The target is an ankyrin from Gammaproteobacteria.

Target sequence: MSIKNLPADYLLAAQQGDIDKVKTCLALGVDINTCDRQGKTAITLASLYQQYACVQALIDAGADINKQDHTCLNPFLISCLNDDLTLLRIILPAKPDLNCVTRFWRCRPDACL

Starting minibinder sequence: SEEFEIDPEVIELLINFLREARELIERDGDPEEYEELFKKGIEAAKEQNMDELLEILAKLLKYMIKFARNQ

This is the structural model for those sequences.
Amino acid sequence: MSIKNLPADYLLAAQQGDIDKVKTCLALGVDINTCDRQGKTAITLASLYQQYACVQALIDAGADINKQDHTCLNPFLISCLNDDLTLLRIILPAKPDLNCVTRFWRCRPDACL
Amino acid sequence: SEEFEIDPEVIELLINFLREARELIERDGDPEEYEELFKKGIEAAKEQNMDELLEILAKLLKYMIKFARNQ
Repeated sequence: MSIKNLPADYLLAAQQGDIDKVKTCLALGVDINTCDRQGKTAITLASLYQQYACVQALIDAGADINKQDHTCLNPFLISCLNDDLTLLRIILPAKPDLNCVTRFWRCRPDACL
Repeated sequence: SEEFEIDPEVIELLINFLREARELIERDGDPEEYEELFKKGIEAAKEQNMDELLEILAKLLKYMIKFARNQ
């Protein structure tokens, strides 16, 4: 039996909107802000895949909504770029750091790493 | 209730941020289109029309991000 990689299971659960699995992984001690090889956190993956209830659950659990992936995207920027008003309604009350737009301008894709 | 009310502090932060970005676009972009959207955003905020405000904010932010990539 191979040992399950808790961070990978957590990130996949967030992408799939499996809130029960996300909560289980958090209870087992996964770093809520762990990211994949592209720098995408669970909340960023949930945002990209339009898993709105999971996005809200991750906010409620204290996820860092501001962390930018290797393409300088985070949930706030994703909501705006994809015209996803449902996501924007979820992210905006959490008071995202609006300076991420300025960092996006400076953060060119190859500089985000 | 599921009714979403706009926190005045969040609105003010967004407006101030968009005002600062306006200066960047006026220097290097198409300020007339941005200014019209900005004015509509202010009016939507005064009317507490959350749906319209969010649509306008998303358009303004998308405009700013698109413009920055083309510079």

Both the structures and the changes in binding described here are computational predictions, not measurements.

## Position 17

With F17Y, the binder is predicted to bind about as tightly as the starting sequence, which remains the parent. The mutation adds a hydroxyl to an aromatic ring in helix 1. Neither version has a reliable placement on the target, so their contacts cannot be compared.

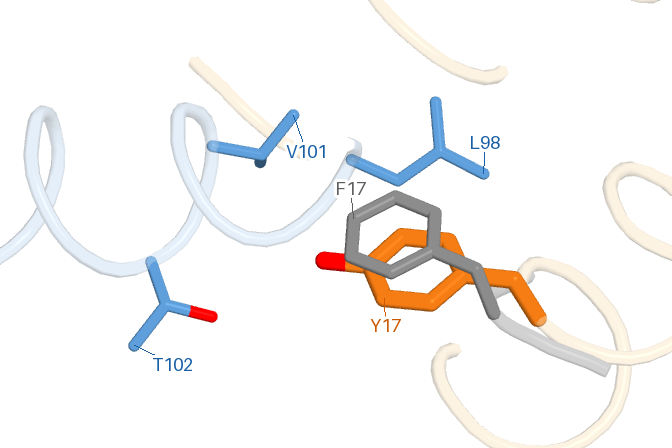
F17Y near target Leu98, Val101 and Thr102, with the old side chain in gray, the new one in orange and target residues in blue. Dashes in these pictures mark polar contacts in a single prediction; some don't hold up in repeat predictions, and the text doesn't count them.

## Positions 51, 55 and 64

Combining D51W, E55V and M64A gives a design predicted to bind more weakly, and it is set aside. Helix 3 trades two acids for hydrophobic residues and loses most of a methionine side chain. The binder's placement is still uncertain, leaving no contacts to explain the decline.

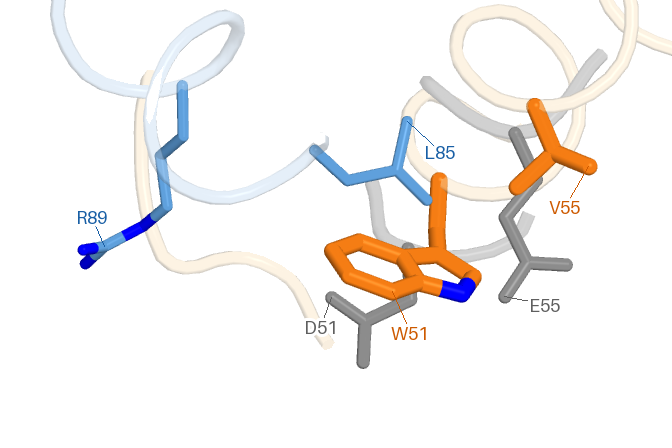
D51W and E55V beside target Leu85 and Arg89.

## Positions 3, 50 and 61

The design carrying E3N, M50L and L61V is predicted to bind far more tightly and becomes the parent. The binder now takes a defined position. In helix 3, Val61 sits against the target's Phe76, Cys80 and Val101, while Leu50 rests on target Arg89. Asn3, in a loop, makes no lasting contact. A compact valine may fit this hydrophobic patch better than leucine, but the three mutations share the credit.

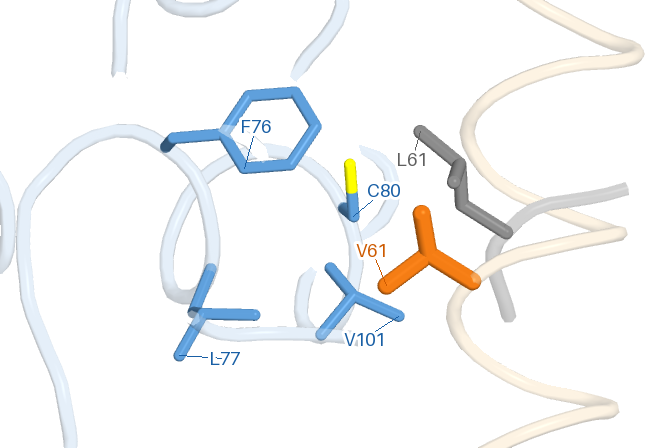
L61V among target Phe76, Leu77, Cys80 and Val101.

## Positions 30, 36 and 58

D30Q, E36S and A58L together leave predicted binding essentially unchanged, and the parent is retained. Binder positions 30 and 36 make no consistent contact before or after. In helix 3, Ala58 touches target Cys80, and leucine also reaches Leu85 and Leu88. However, the binder's Glu55 and Leu57 lose contact with target Leu85 and Leu92 respectively, and its Arg27 approaches the like-charged target Arg106. These effects may cancel.

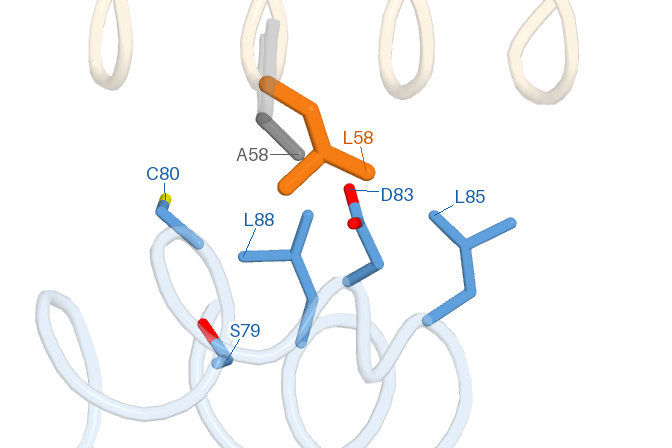
A58L with target Ser79, Cys80, Asp83, Leu85 and Leu88.

## Lysine at position 7

D7K is predicted to bind more weakly and is not kept. Asp7, in the binder's N-terminal loop, forms a salt bridge with target Lys95, whereas lysine finds no stable partner. A positive charge so near Lys95 is plausibly repelled.

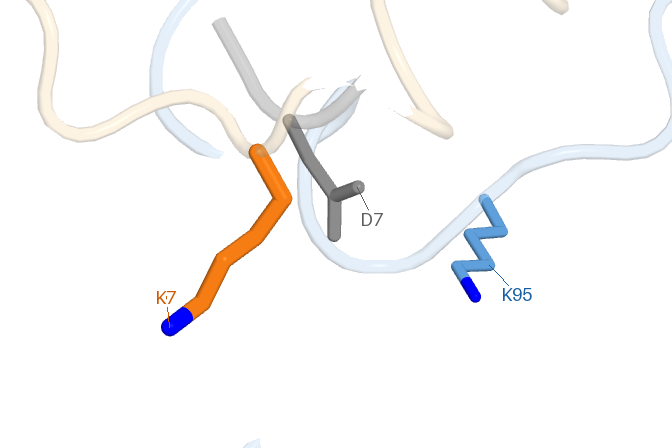
D7K and target Lys95.

## Alanine at position 62

Predicted binding holds level with K62A, so the parent stays. Lys62 in helix 3 lies against the target's Cys80 and Leu81 and forms a salt bridge with Asp83. Alanine keeps only the Leu81 contact. Elsewhere, binder Ile65 meets target Leu77 and binder Arg69 hydrogen-bonds to the backbone of target Thr71, while binder Leu57 leaves target Leu88. The salt bridge appears dispensable, or at least replaceable.

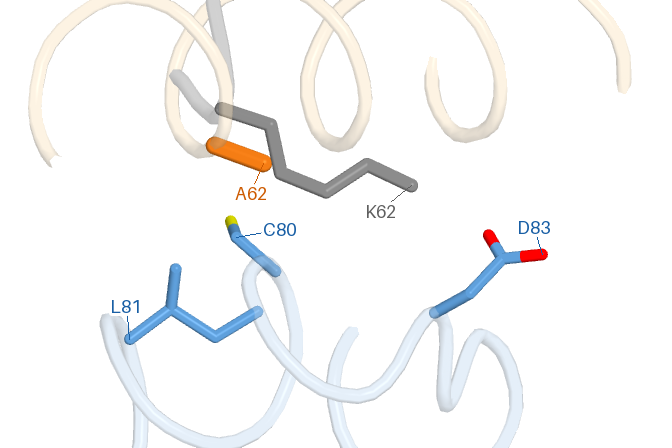
K62A facing target Cys80, Leu81 and Asp83.

## Tryptophan at position 62

K62W yields a binder predicted to bind much more weakly, and it is discarded. Like alanine, tryptophan keeps target Leu81 and gives up Cys80 and Asp83. Since alanine tolerates those losses, the likelier problem is accommodating a large, rigid ring.

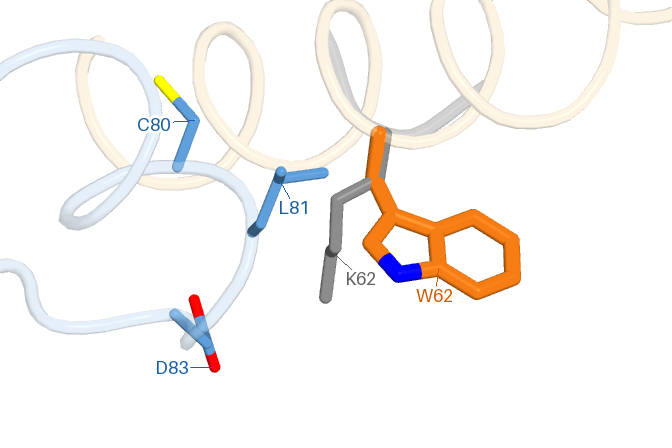
K62W alongside target Cys80, Leu81 and Asp83.

## Positions 5, 9 and 67

With E5R, E9R and F67L, the design is predicted to bind more weakly, and the parent stands. Glu9 in helix 1 lies against target Lys95 and pairs with its charge, but arginine does neither. Shrinking Phe67 in helix 3 removes a contact with target Trp105, while position 5 is free of the target either way. Binder Val10 and Glu20 also part from target Leu92 and Thr102 respectively. Charge reversal and lost packing may both contribute.

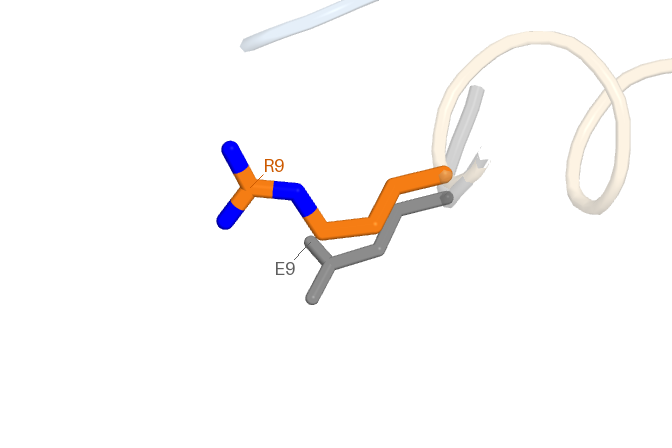
E9R, with the old binder laid onto the new pose and no target residue close enough to draw.

## Positions 9, 25 and 57

The combination of E9W, I25H and L57R is predicted to bind far more weakly and is dropped. In the parent, Glu9 pairs with target Lys95, the loop residue Ile25 touches target Trp105, and Leu57 in helix 3 nestles among target Phe76, Leu88 and Leu92. The mutant has no reliable placement. Burying arginine in that nonpolar patch is a plausible cause, although it is not tested alone.

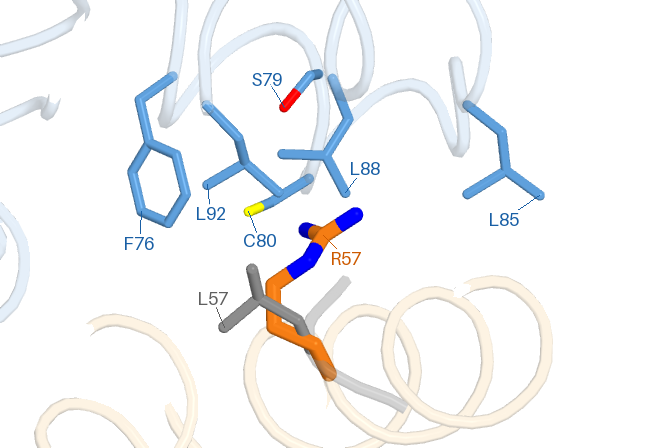
L57R amid target Phe76, Ser79, Cys80, Leu85, Leu88 and Leu92.

## Positions 9, 58 and 71

A design with E9Y, A58F and Q71D is predicted to bind more weakly and is not adopted. Tyr9 still touches target Lys95 but cannot form a salt bridge, and the binder's last residue loses a glancing contact with target Arg108. Phe58 spreads beyond Cys80 to the target's Ser79, Asp83, Asp84, Leu85 and Leu88. Binder Leu54 gains a contact, but Glu55, Leu57 and Lys62 lose some, suggesting that the ring displaces existing packing.

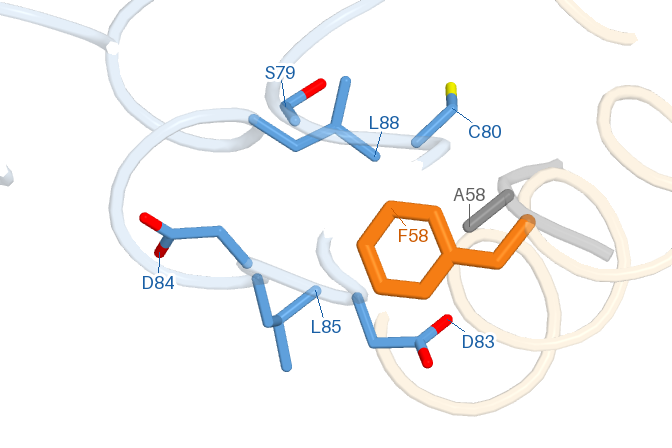
A58F against target Ser79, Cys80, Asp83, Asp84, Leu85 and Leu88.

## Tyrosine at position 62

K62Y is predicted to bind more weakly, leaving the parent in place. Of lysine's three partners on the target, tyrosine retains only Leu81. Binder Arg69 gains a hydrogen bond to the backbone of target Thr71, as it does with alanine. The series suggests a size limit: alanine is tolerated, tyrosine is costly and tryptophan more so.

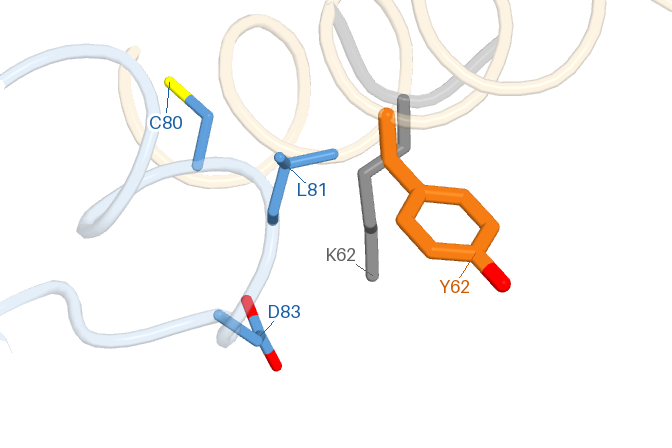
K62Y next to target Cys80, Leu81 and Asp83.

## Serine at position 7

D7S makes no appreciable difference to predicted binding and is not carried forward. Serine, like lysine, loses the salt bridge to target Lys95. The penalty for D7K therefore probably comes from the added positive charge rather than the missing bridge.

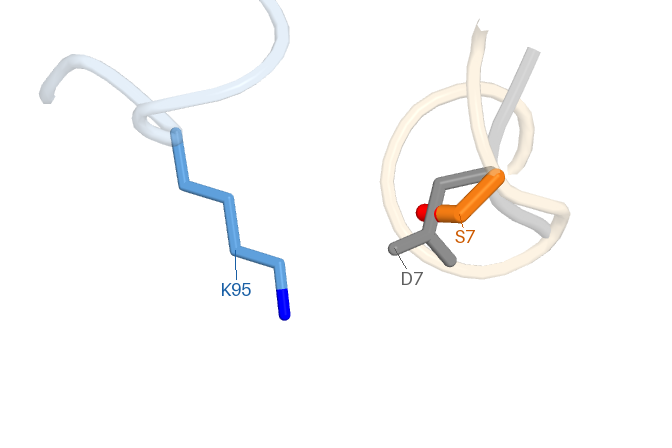
D7S and target Lys95.

## Position 13

With L13K, the binder is predicted to bind more tightly, and this design becomes the parent. Leu13 in helix 1 lies against target Leu98, which lysine only grazes, and the binder shifts. Its Ile6 now reaches target Arg89, its Leu14 meets target Leu98, and its Arg69 meets target Trp105. Binder Asp7 and Glu9 both lose their salt bridges to target Lys95. The gain seems to come from the new seating rather than from any contact of the lysine itself.

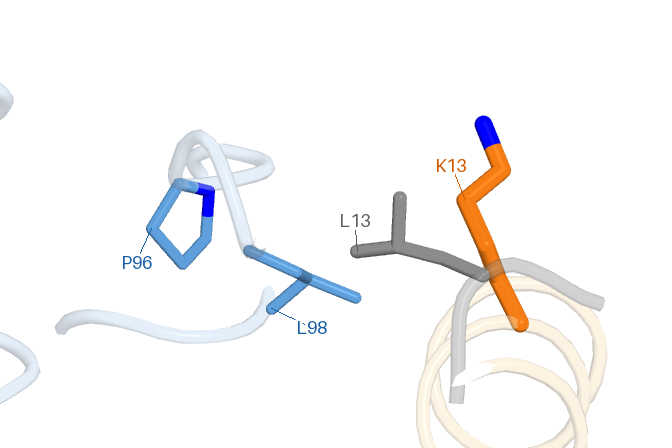
L13K near target Pro96 and Leu98.

## Positions 24, 54 and 71

Together, L24V, L54A and Q71H produce a design predicted to bind much more weakly, which is rejected. Shortening Leu24 in helix 1 removes its contact with target Thr102. In helix 3, Leu54 spans target Leu88 and Arg89, but alanine reaches only Leu88. Position 71 has no lasting partner either way. The binder moves, regaining the salt bridge from Asp7 to target Lys95, but its Val10 and Leu14 leave target Leu92. Reduced hydrophobic packing probably outweighs the recovered bridge.

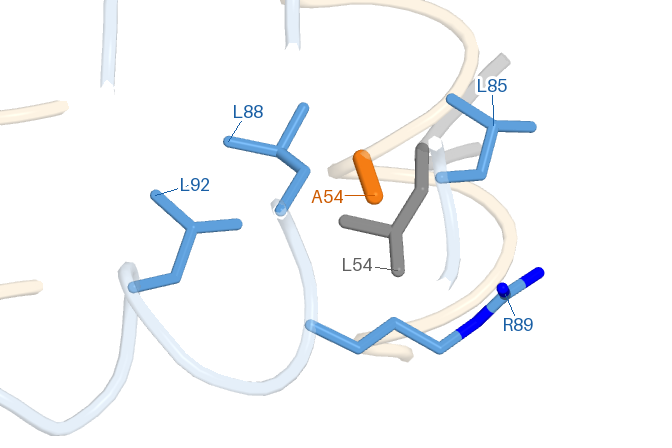
L54A with target Leu85, Leu88, Arg89 and Leu92.

## Position 20

E20M is predicted to bind far more weakly, so the parent is unchanged. Glu20 in helix 1 has no consistent partner, and methionine merely brushes target Thr102. As the binder shifts, its Ile6, Leu24 and Arg69 leave target Arg89, Thr102 and Trp105 respectively, although its Glu55 and Met64 gain contacts. The rearrangement may be responsible, since the local contacts do not explain so large an effect.

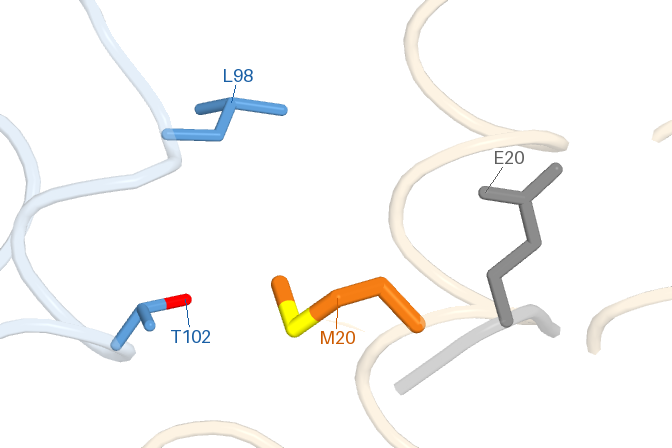
E20M beside target Leu98 and Thr102.

## Position 69

The R69M design is predicted to bind more weakly and is not retained. Arg69, in the binder's C-terminal loop, rests on target Trp105, whereas methionine contacts target Leu113. The binder shifts again, gaining contacts through Glu55, Leu57 and Phe67 but losing some through Ile6, Val10 and Leu14. Arginine's flat, charged end suits an aromatic ring and may help hold the parent's orientation.

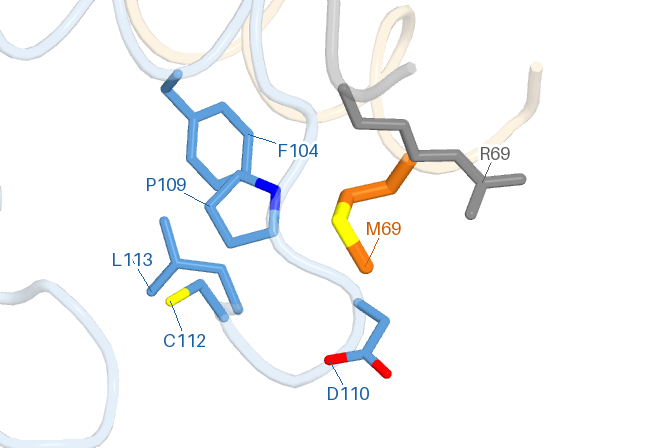
R69M with target Phe104, Pro109, Asp110, Cys112 and Leu113, the old binder laid onto the new pose.

## Positions 14, 61 and 71

Introducing L14R, V61P and Q71H gives a design predicted to bind far more weakly, and it is discarded. In the parent, Leu14 covers target Leu92 and Leu98, Val61 touches target Cys80 and Val101, and Gln71 is unengaged. The mutant cannot be placed with confidence. Arginine brings charge to a hydrophobic site and proline is likely to distort helix 3, so either could be responsible.

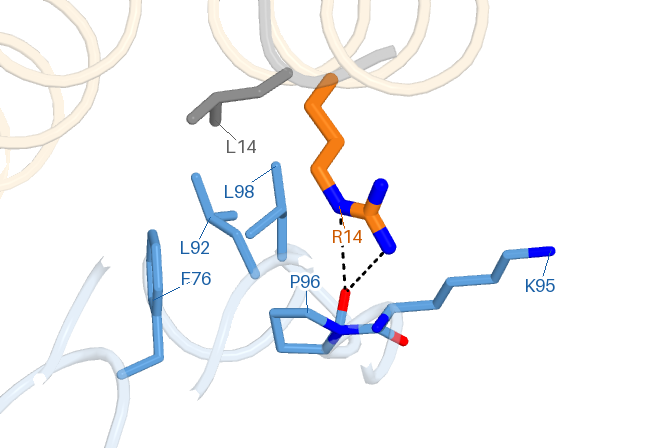
L14R among target Phe76, Leu92, Lys95, Pro96 and Leu98.

## What the predictions favor

The best design carries E3N, L13K, M50L and L61V. It is predicted to bind far more tightly than the starting sequence, through a confidently modelled interface.

Final sequence: SENFEIDPEVIEKLINFLREARELIERDGDPEEYEELFKKGIEAAKEQNLDELLEILAKLVKYMIKFARNQ

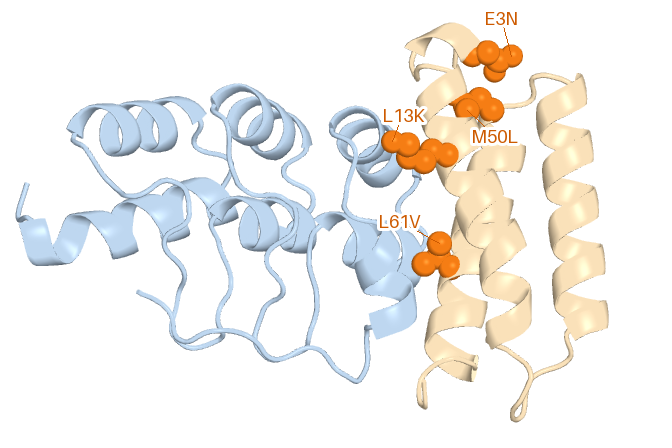
The final complex, with the target in pale blue, the binder in pale orange and side chains that differ from the start as orange spheres.

The predictions favor a largely hydrophobic face built from helices 1 and 3. The binder's Ile6, Val10 and Leu14 cover target Leu92, its Phe17 spans target Leu98, Asn99, Val101 and Thr102, and its Leu24 adds to the Thr102 contact. On helix 3, Leu50 and Leu54 meet target Arg89, compact Ala58 and Val61 sit on target Cys80, Met64 touches target Val101, and Ile65 engages target Leu81, Phe104 and Trp105.

Polar residues complete the interface. Binder Asp51 and Lys62 pair with target Arg89 and Asp83 respectively, although alanine also serves at 62. In the binder, lysine is preferred to leucine at 13, glutamate to methionine at 20, and arginine to methionine at 69.

The models disfavor aromatic rings at binder position 62 and positive charge at 7, near target Lys95. On evidence from combined mutations only, they also argue against arginine at 14 or 57, proline at 61, and shorter side chains at 24 and 54.